The target was a YbaB/EbfC family nucleoid-associated protein from Nocardiaceae.

Target sequence: MAHTRRRRYQACRVIQAPTGGLVDYLDDWNAEQRELAIKWRRKNADLRTALAAIEVRTTSPNGEIGVTVDGQGNVTNVRLTPQGLRVGDARLSQVMLETIQRAQGEARRKADEAARPYTSDPDAVTAKKALHDLLGNPPADE

Starting binder sequence: SAKEEVDELFKEMKEMAKELGGANSKKLKRIEQLEETVKEIAKSEIDYKKTLFILYNAYPFILI

Structure prediction before any mutation:
């Protein structure tokens, strides 16, 4: 059982019960599912922890404004300076938007990098394609 | 059964998406949309086993 589990996992994307009686099938399938669930929970907890740790602090080039963005792209803090208050409302609004957008881009890049050990797995790549085919082509990245 | 495991994984993924981005997160909506699609199209044990493979391996793409 244990010696063939990795080969069966990698060689067959759709898990089929080994030949045998119904009781043997259910026991083998249940044991395999428990192992997959344990691995999944560990990987998922690690990814969640890495994503939750992302914090991007970005300032405008002239120091008018600072922003903080989390790994989900949410703006969690905005900091103004006396320099920023002197530039007028139109310029301050423009600088704020540009600074937020830079911070969000960096946060997205950090999230992609944190996930790369998991998204680069050949099984993950295969599963992504299967997910896309299952959903009937939602335009997520167009 | 594979269907029961799929239901449990969706429950866990939804809870995790809420922890990361809150009850109105885009990730939670993606997971809910995927769950609805699976309910509509999965007809057999093999369909649910394919869904398990997808959930176990593609979850990083769903969470980022």
């Amino acid at each position: 059982m244990a010696h063939t589990r990795r080969r069966r996992y990698q060689a067959c994307r759709v898990i089929q019960a080994p030949t045998g009686g119904l009781v043997d099938y259910l026991d083998d399938w249940n044991a395999e599912q428990r192992e997959l669930a344990i691995k999944w929970r560990r990987k998922n907890a690690d990814l969640r922890t890495a994503l939750a740790a992302i914090e991007v602090r970005t300032t405008s080039p002239n120091g008018e404004i600072g922003v903080t963005v989390d790994g989900q792209g949410n703006v969690t803090n905005v900091r103004l300076t006396p320099q920023g208050l002197r530039v007028g409302d139109a310029r301050l609004s423009q600088v704020m938007l540009e600074t937020i957008q830079r911070a969000q881009g960096e946060a997205r890049r950090k999230a992609d990098e944190a996930a790369r050990p998991y998204t680069s797995d050949p099984d993950a790549v295969t599963a992504k394609k299967a997910l896309h085919d299952l959903l009937g082509n939602p335009p997520a990245d167009e | 059964s594979a269907k029961e495991e799929v239901d449990e994984l969706f429950k866990e993924m939804k809870e995790m998406a809420k922890e990361l981005g809150g009850a109105n997160s885009k990730k939670l909506k993606r997971i809910e949309q995927l769950e609805e699609t699976v309910k509509e199209i999965a007809k057999s044990e093999i369909d649910y086993k394919k869904t398990l493979f997808i959930l176990y391996n593609a979850y990083p793409f769903i969470l980022i």

Every structure and effect described here was computed, and none was measured.

## Mutant 1: positions 38, 58 and 60

The binder took three substitutions: Val38 to Gly in helix 2, and Ala58 to Pro and Pro60 to Lys in helix 3. On the target, Val38 had grazed Leu134, Ala58 had rested on Ala127, and Pro60 had lain against Tyr118.

Predicted binding was far weaker, so the starting design remained the running best. No reliable pose emerged. Glycine and proline both tend to disrupt helices, which may have unsettled the binding surface.

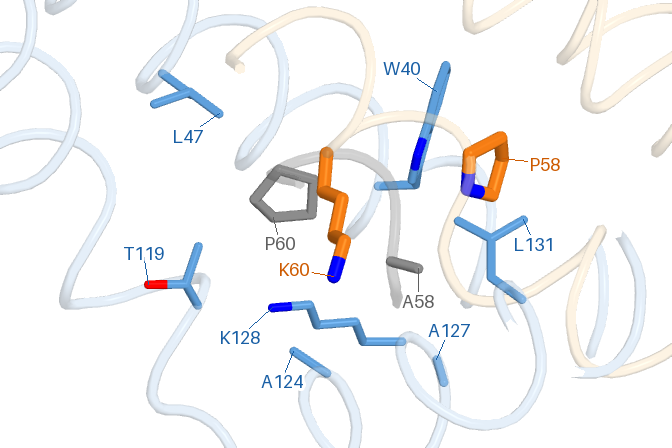
Ala58 to Pro and Pro60 to Lys, overlaid on the earlier pose near target Trp40, Leu47 and Ala127, with old side chains gray, new ones orange and target residues blue. Each close-up shows one of several predicted models, with close polar atoms joined by dashes; some don't hold up in repeat predictions, and the text doesn't count them.

## Mutant 2: positions 20 and 58

Binder Leu20 in helix 1, which leaned on target Arg48, went to Ala. Ala58, over target Ala127, went to Gly.

The pair was expected to hurt badly and was dropped. The pose shifted, leaving Ala20 only brushing target Gln72 and Gly58 scarcely reaching Ala127. Binder Glu19 lost its salt bridge to Arg48, and binder Lys27 lost its hold on Gln72. Trimming both side chains probably removed packing that kept the helices seated.

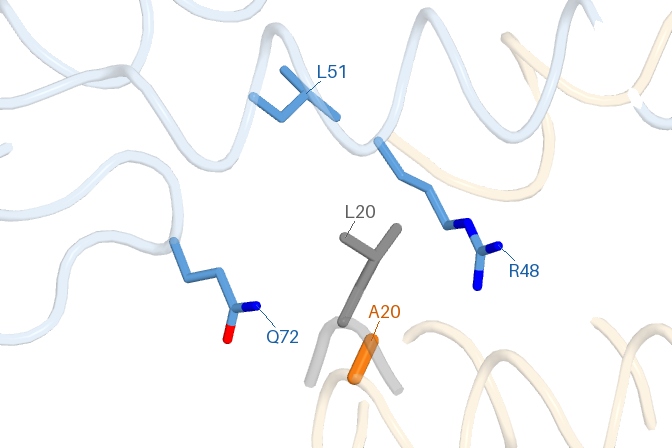
Leu20 to Ala, with target Arg48, Leu51 and Gln72.

## Mutant 3: positions 37 and 53

The binder's Thr37 went to Leu and its Phe53 to Tyr. Thr37 in helix 2 had touched target Leu135, while Phe53 in helix 3 had covered target Asp123, Thr126 and Ala127.

This mutant was predicted to bind worse and was not kept. Leu37 reached both Leu134 and Leu135, but Tyr53 kept only a glancing contact with Asp123. Binder Leu20 left target Arg48, and a hydrogen bond from the backbone of binder Leu55 to target Trp40 disappeared, although binder Tyr59 gained one to the backbone of target Lys43. The added hydroxyl at 53 may have fitted poorly where the bare ring had lain.

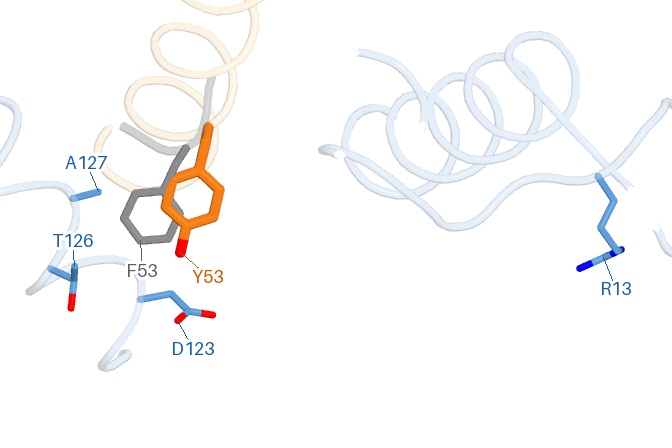
Phe53 to Tyr, with target Arg13, Asp123, Thr126 and Ala127.

## Mutant 4: positions 57 and 61

In binder helix 3, Asn57 went to Ala and Phe61 to Leu. Asn57 had met target Asp123, and the Phe61 ring had sat among target Thr119, Ala124 and Lys128.

The substitutions were predicted to destabilize the complex severely and were discarded. The binder could not be placed with confidence. Leucine is hydrophobic but lacks a broad, flat face, so it may have underfilled the ring's site, though the loss of Asn57 could also have mattered.

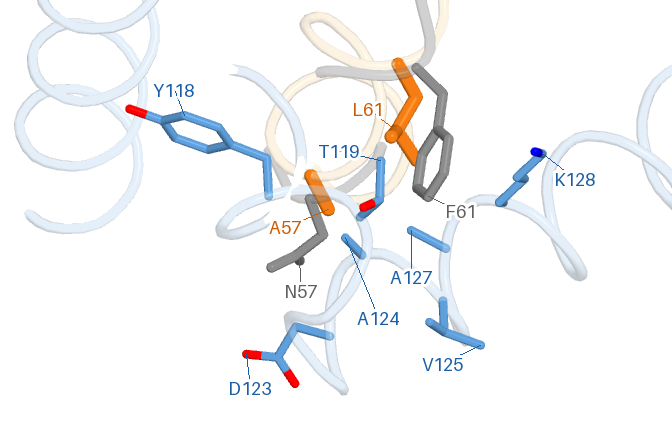
Phe61 to Leu and Asn57 to Ala, with target Thr119, Asp123, Ala124 and Lys128.

## Mutant 5: positions 20, 53 and 63

Binder Leu20 went to Ala, Phe53 to Asn and Leu63 to Ser. Leu20 had contacted target Arg48, and Phe53 the patch around target Thr126. Leu63, late in helix 3, had skimmed target Asn44, Leu47 and Leu51.

Much weaker binding was predicted, and the running best stood. No dependable pose was found, plausibly because so much nonpolar surface was removed at once.

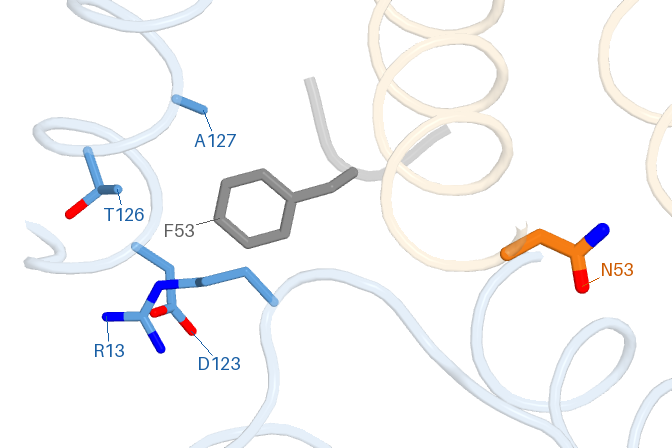
Phe53 to Asn, overlaid on the earlier pose beside target Asp123, Thr126 and Ala127.

## Mutant 6: positions 12 and 34

Binder Glu12 went to Arg and Leu34 to His. From helix 1, Glu12 had lain on target Trp40 and formed a salt bridge with Arg41. From helix 2, Leu34 had pressed against target Leu131.

Together they were expected to hurt greatly and were set aside. The pose became uncertain. A polar ring may have been a poor partner for Leu131, and the charge reversal came with it, so their effects could not be separated.

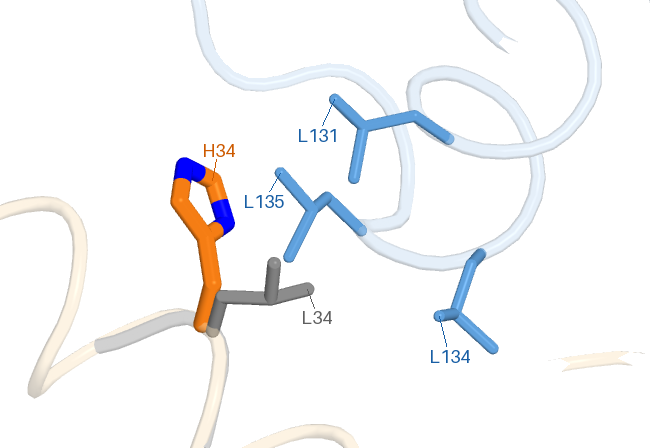
Leu34 to His, overlaid on the earlier pose near target Leu131, Leu134 and Leu135.

## Mutant 7: positions 9, 56 and 61

The binder substitutions were Leu9 to Lys, Tyr56 to Val and Phe61 to Ala. Leu9 in helix 1 had touched target Trp40, as had Tyr56, which also reached Leu36 and Ala37. Phe61 had occupied the site by target Ala124.

The mutant was predicted to bind far worse and went no further. It yielded no trustworthy pose. As in mutant 4, the ring at 61 was gone, and the short, branched valine and the new lysine may also have suited the Trp40 region poorly.

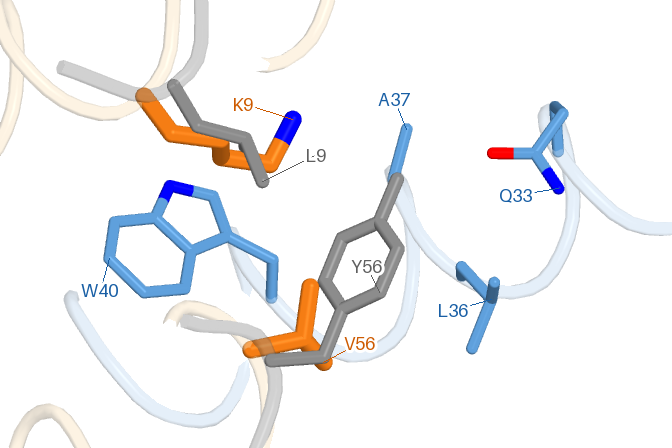
Tyr56 to Val and Leu9 to Lys, with target Gln33, Leu36, Ala37 and Trp40.

## Mutant 8: positions 12 and 54

Binder Glu12, the partner of target Trp40 and Arg41, went to Lys. Ile54 in helix 3, which sat against target Ala130 and Leu131, went to Leu.

Predicted binding was weaker, leaving the running best unchanged. Leu54 kept the same neighbours, and Lys12 still touched Trp40 but put a positive charge near Arg41. Binder Met13, Met16 and Leu20 lost contacts with target Trp40, Asn44 and Arg48, respectively. Helix 1 seemed to have loosened, though either substitution could have caused that.

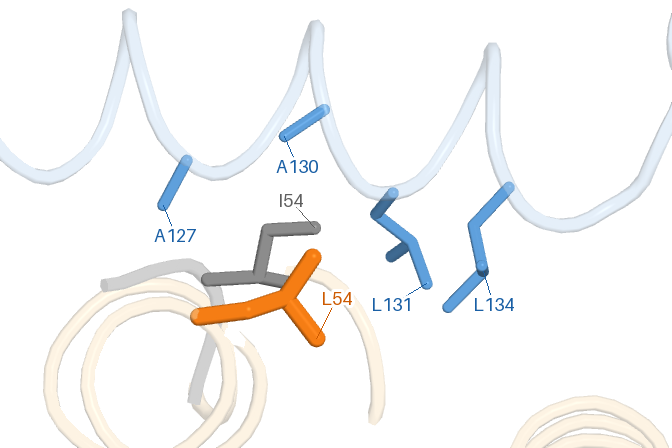
Ile54 to Leu, with target Ala127, Ala130, Leu131 and Leu134.

## Mutant 9: positions 2 and 19

In binder helix 1, Ala2 went to Glu and Glu19 to Asn. Ala2 had made no lasting target contact, whereas Glu19 had formed a salt bridge with target Arg48.

This combination was predicted to destabilize the complex greatly and was rejected. In a shifted pose, Asn19 hardly reached Arg48, and Glu2 sat near target Asp27. Binder Lys27 let go of target Gln72, and binder Tyr59 left target Leu47. Losing an attraction while adding a repulsion was the likely cost.

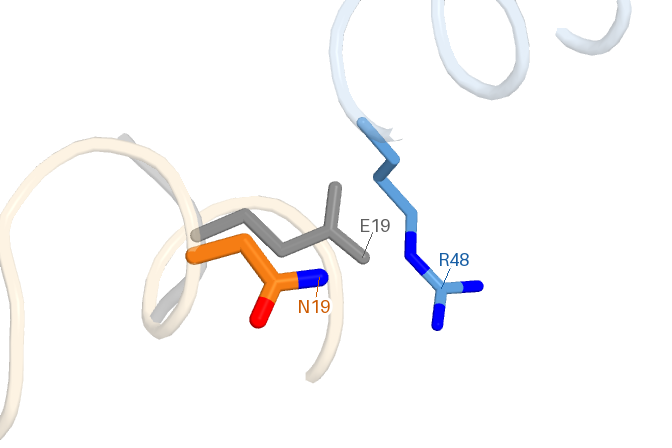
Glu19 to Asn beside target Arg48, with the old binder overlaid on the new pose.

## Mutant 10: positions 12, 49 and 55

Binder Glu12 went to Trp, Lys49 to Val and Leu55 to Phe. Glu12 had engaged target Trp40 and Arg41. In helix 3, Lys49 had rested on target Trp29, and the backbone of Leu55 had hydrogen-bonded to Trp40.

These were expected to hurt severely, and none was retained. No convincing pose remained. The bulky new rings may have crowded the area around Trp40.

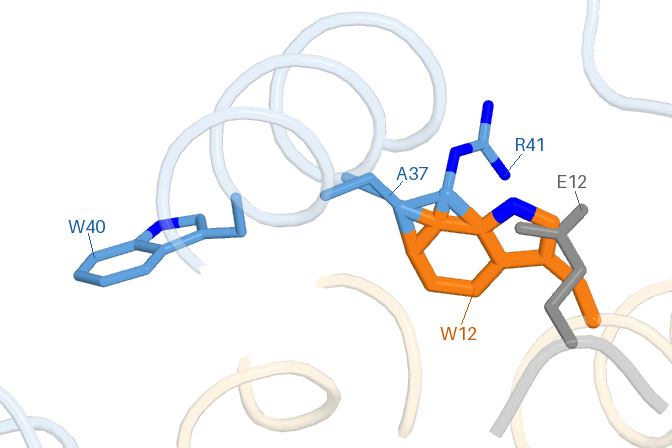
Glu12 to Trp, with target Ala37, Trp40 and Arg41.

## Mutant 11: positions 16 and 41

Binder Met16 in helix 1 went to Ala, and Ile41 in helix 2 went to Lys. Met16 had spanned target Asn44 and Arg48, and Ile41 had touched target Leu134.

Predicted binding was stronger, and this mutant became the running best. Ala16 still met Arg48, while Lys41 hydrogen-bonded to the backbone of Leu134. That residue lies near the end of a target helix, where free carbonyls can accept a lysine's amino group. This may explain the gain, although the smaller side chain at 16 could have contributed.

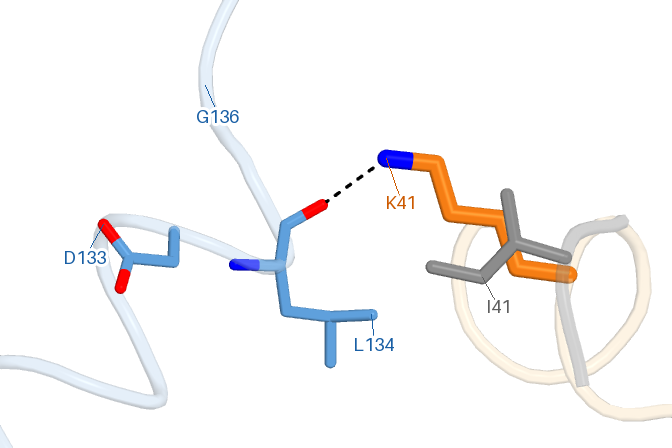
Ile41 to Lys, with target Asp133, Leu134 and Gly136.

## Mutant 12: positions 8 and 12

On the new running best, binder Glu8 went to Leu and Glu12 to Arg. Glu8 in helix 1 had only grazed target Arg41, while Glu12 had lain against Trp40 and Arg41 and paired with the latter's charge.

Predicted binding was essentially unchanged, and the running best was kept. Leu8 found no stable partner. Arg12 maintained the packing despite the like charge nearby, and binder Glu19 added packing against target Arg48. The salt bridge to Arg41 thus appeared dispensable here, which cautions against blaming position 12 alone for mutants 6, 8 and 10.

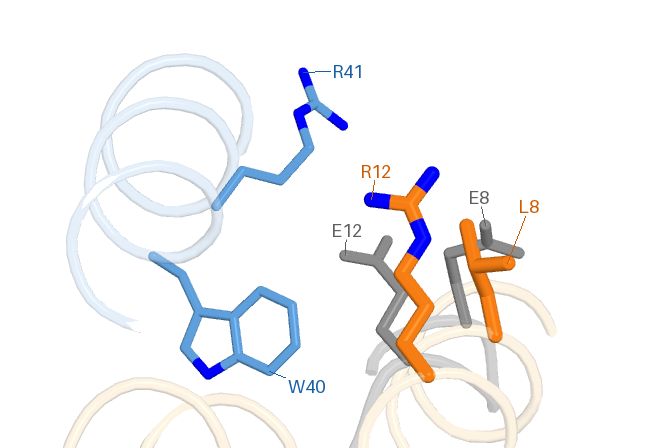
Glu12 to Arg and Glu8 to Leu, with target Trp40 and Arg41.

## Mutant 13: positions 46, 59 and 60

Binder Ile46 went to Pro, Tyr59 to Phe and Pro60 to Val. Ile46, in a loop, had no persistent target contact. Tyr59 had touched target Trp40, Lys43, Asn44 and Leu47 and hydrogen-bonded to the Lys43 backbone. Pro60 had met target Tyr118 and Thr119.

The set was expected neither to help nor to hurt and was not adopted. Pro46 stayed clear of the target. Phe59 kept only Trp40 and Asn44, while Val60 added Leu47 to the proline's contacts, so losses and gains may have cancelled.

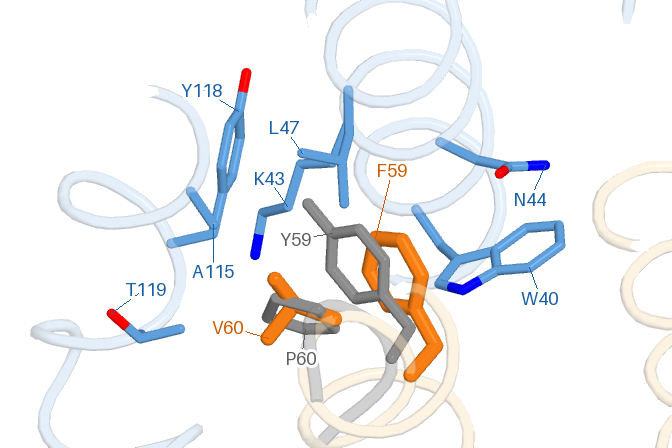
Tyr59 to Phe and Pro60 to Val, with target Trp40, Asn44, Leu47 and Tyr118.

## Mutant 14: positions 46, 56 and 57

Binder Ile46 again went to Pro, now with Tyr56 to Gln and Asn57 to Lys. Ile46 had lain off the interface, Tyr56 against target Leu36, Ala37 and Trp40, and Asn57 against target Asp123.

This mutant was predicted to bind better and took over as the running best. The pose shifted. Gln56 packed against Ala37 and Trp40, hydrogen-bonding to the Ala37 backbone and, through its own backbone, to target Asn44. Lys57 stretched between target Trp40 and Ala127. Binder Glu12 left Trp40 and Arg41 for a salt bridge with Arg48, binder Met13 also left Trp40, and binder Phe61 gained target Val125.

Unlike the valine of mutant 7, glutamine offered reach and side-chain hydrogen bonding. Since Pro46 had also appeared in the neutral mutant 13, the helix 3 substitutions seemed the likelier source of the gain.

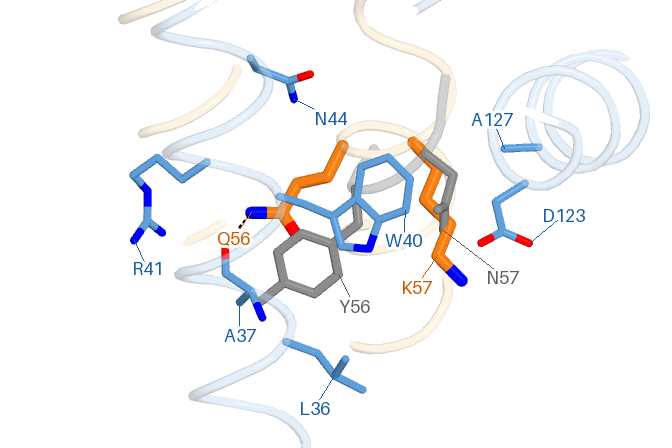
Tyr56 to Gln and Asn57 to Lys, with target Ala37, Trp40, Asn44 and Ala127.

## Mutant 15: positions 58, 59 and 60

Binder Ala58 went to Gln, Tyr59 to Phe and Pro60 to Glu. In the running best, they had contacted target Ala127, Asn44 and Tyr118, respectively.

A large destabilization of the complex was predicted, so the mutant was abandoned. Its pose could not be established. Phe59 had been tolerated in mutant 13, albeit in the earlier pose, so crowding at 58 or a charge at 60 looked more suspect.

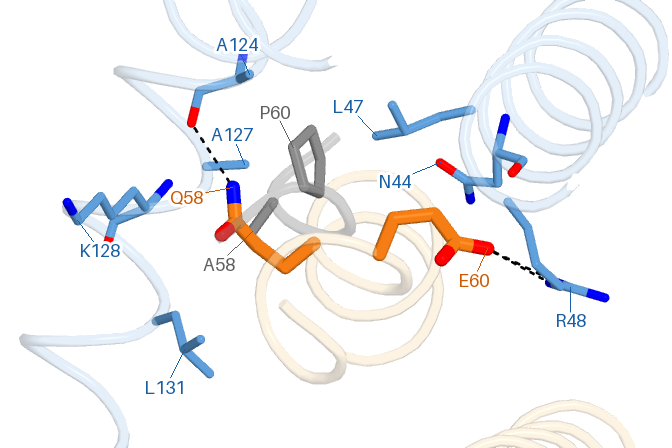
Ala58 to Gln and Pro60 to Glu, with target Leu47, Ala124, Ala127 and Leu131.

## Mutant 16: positions 37 and 64

Binder Thr37, on target Leu135, went to Gln. The C-terminal Ile64, on target Ala115, went to Met.

The pair was expected to help and was carried into the running best. Gln37 stayed on Leu135, while Met64 reached target Leu51 and Ala111 as well as Ala115. Binder Leu34 and Lys41 gained packing against target Leu131 and Leu134, respectively. The longer, flexible methionine probably filled its nonpolar site better, though Gln37 may have helped seat helix 2.

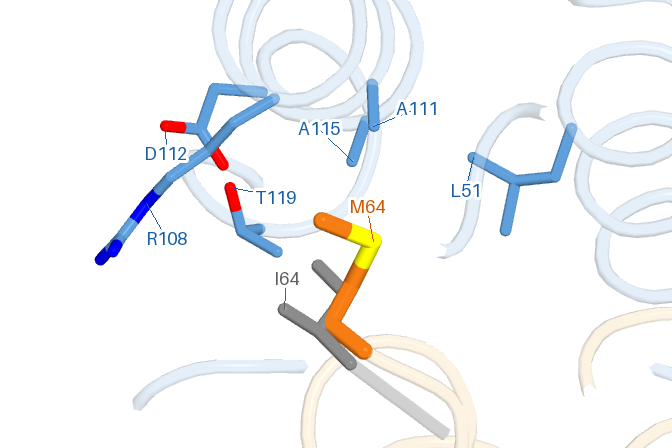
Ile64 to Met, with target Leu51, Ala111 and Ala115.

## What the predictions favored

Mutant 16 was the overall best, with a confidently modelled interface and predicted binding far stronger than at the start. It combined Met16 to Ala, Thr37 to Gln, Ile41 to Lys, Ile46 to Pro, Tyr56 to Gln, Asn57 to Lys and Ile64 to Met.

Final binder sequence: SAKEEVDELFKEMKEAAKELGGANSKKLKRIEQLEEQVKEKAKSEPDYKKTLFILQKAYPFILM

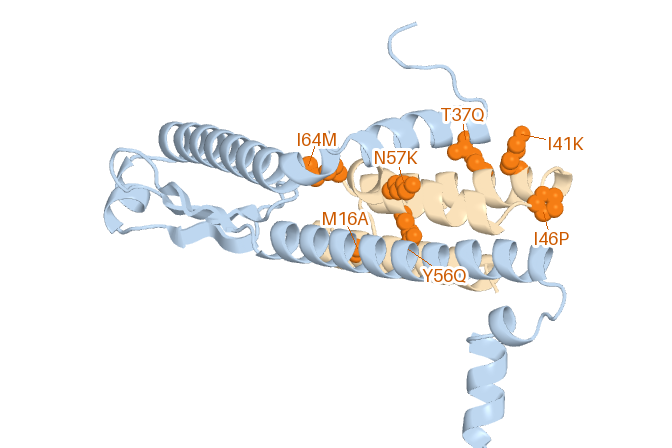
The final complex, with the target pale blue, the binder pale orange and side chains that differ from the start as orange spheres.

Because substitutions always came in groups, preferences at single positions were inferences. Binder helix 3 and the C-terminus carried most of the interface. There the predictions favored phenylalanine at 53 and 61, alanine at 58 against target Ala127, a compact nonpolar residue at 60 by target Tyr118, and methionine at 64 by target Leu51. Long polar side chains at 56 and 57 suited target Trp40.

The target's Leu131, Leu134 and Leu135 were best served by nonpolar binder residues at 34, 54, 55 and 62, edged by Gln37 and Lys41. In helix 1, the predictions favored glutamate at 19 facing target Arg48, with alanine at 16 and leucine at 20. Glu12 also ended up paired with Arg48, though its earlier bridge to Arg41 had been expendable.

The predictions disfavored mutants that shrank Leu20 or Phe61, replaced Phe53 or Ala58, charged position 60, put histidine at 34, or removed the acid at 19.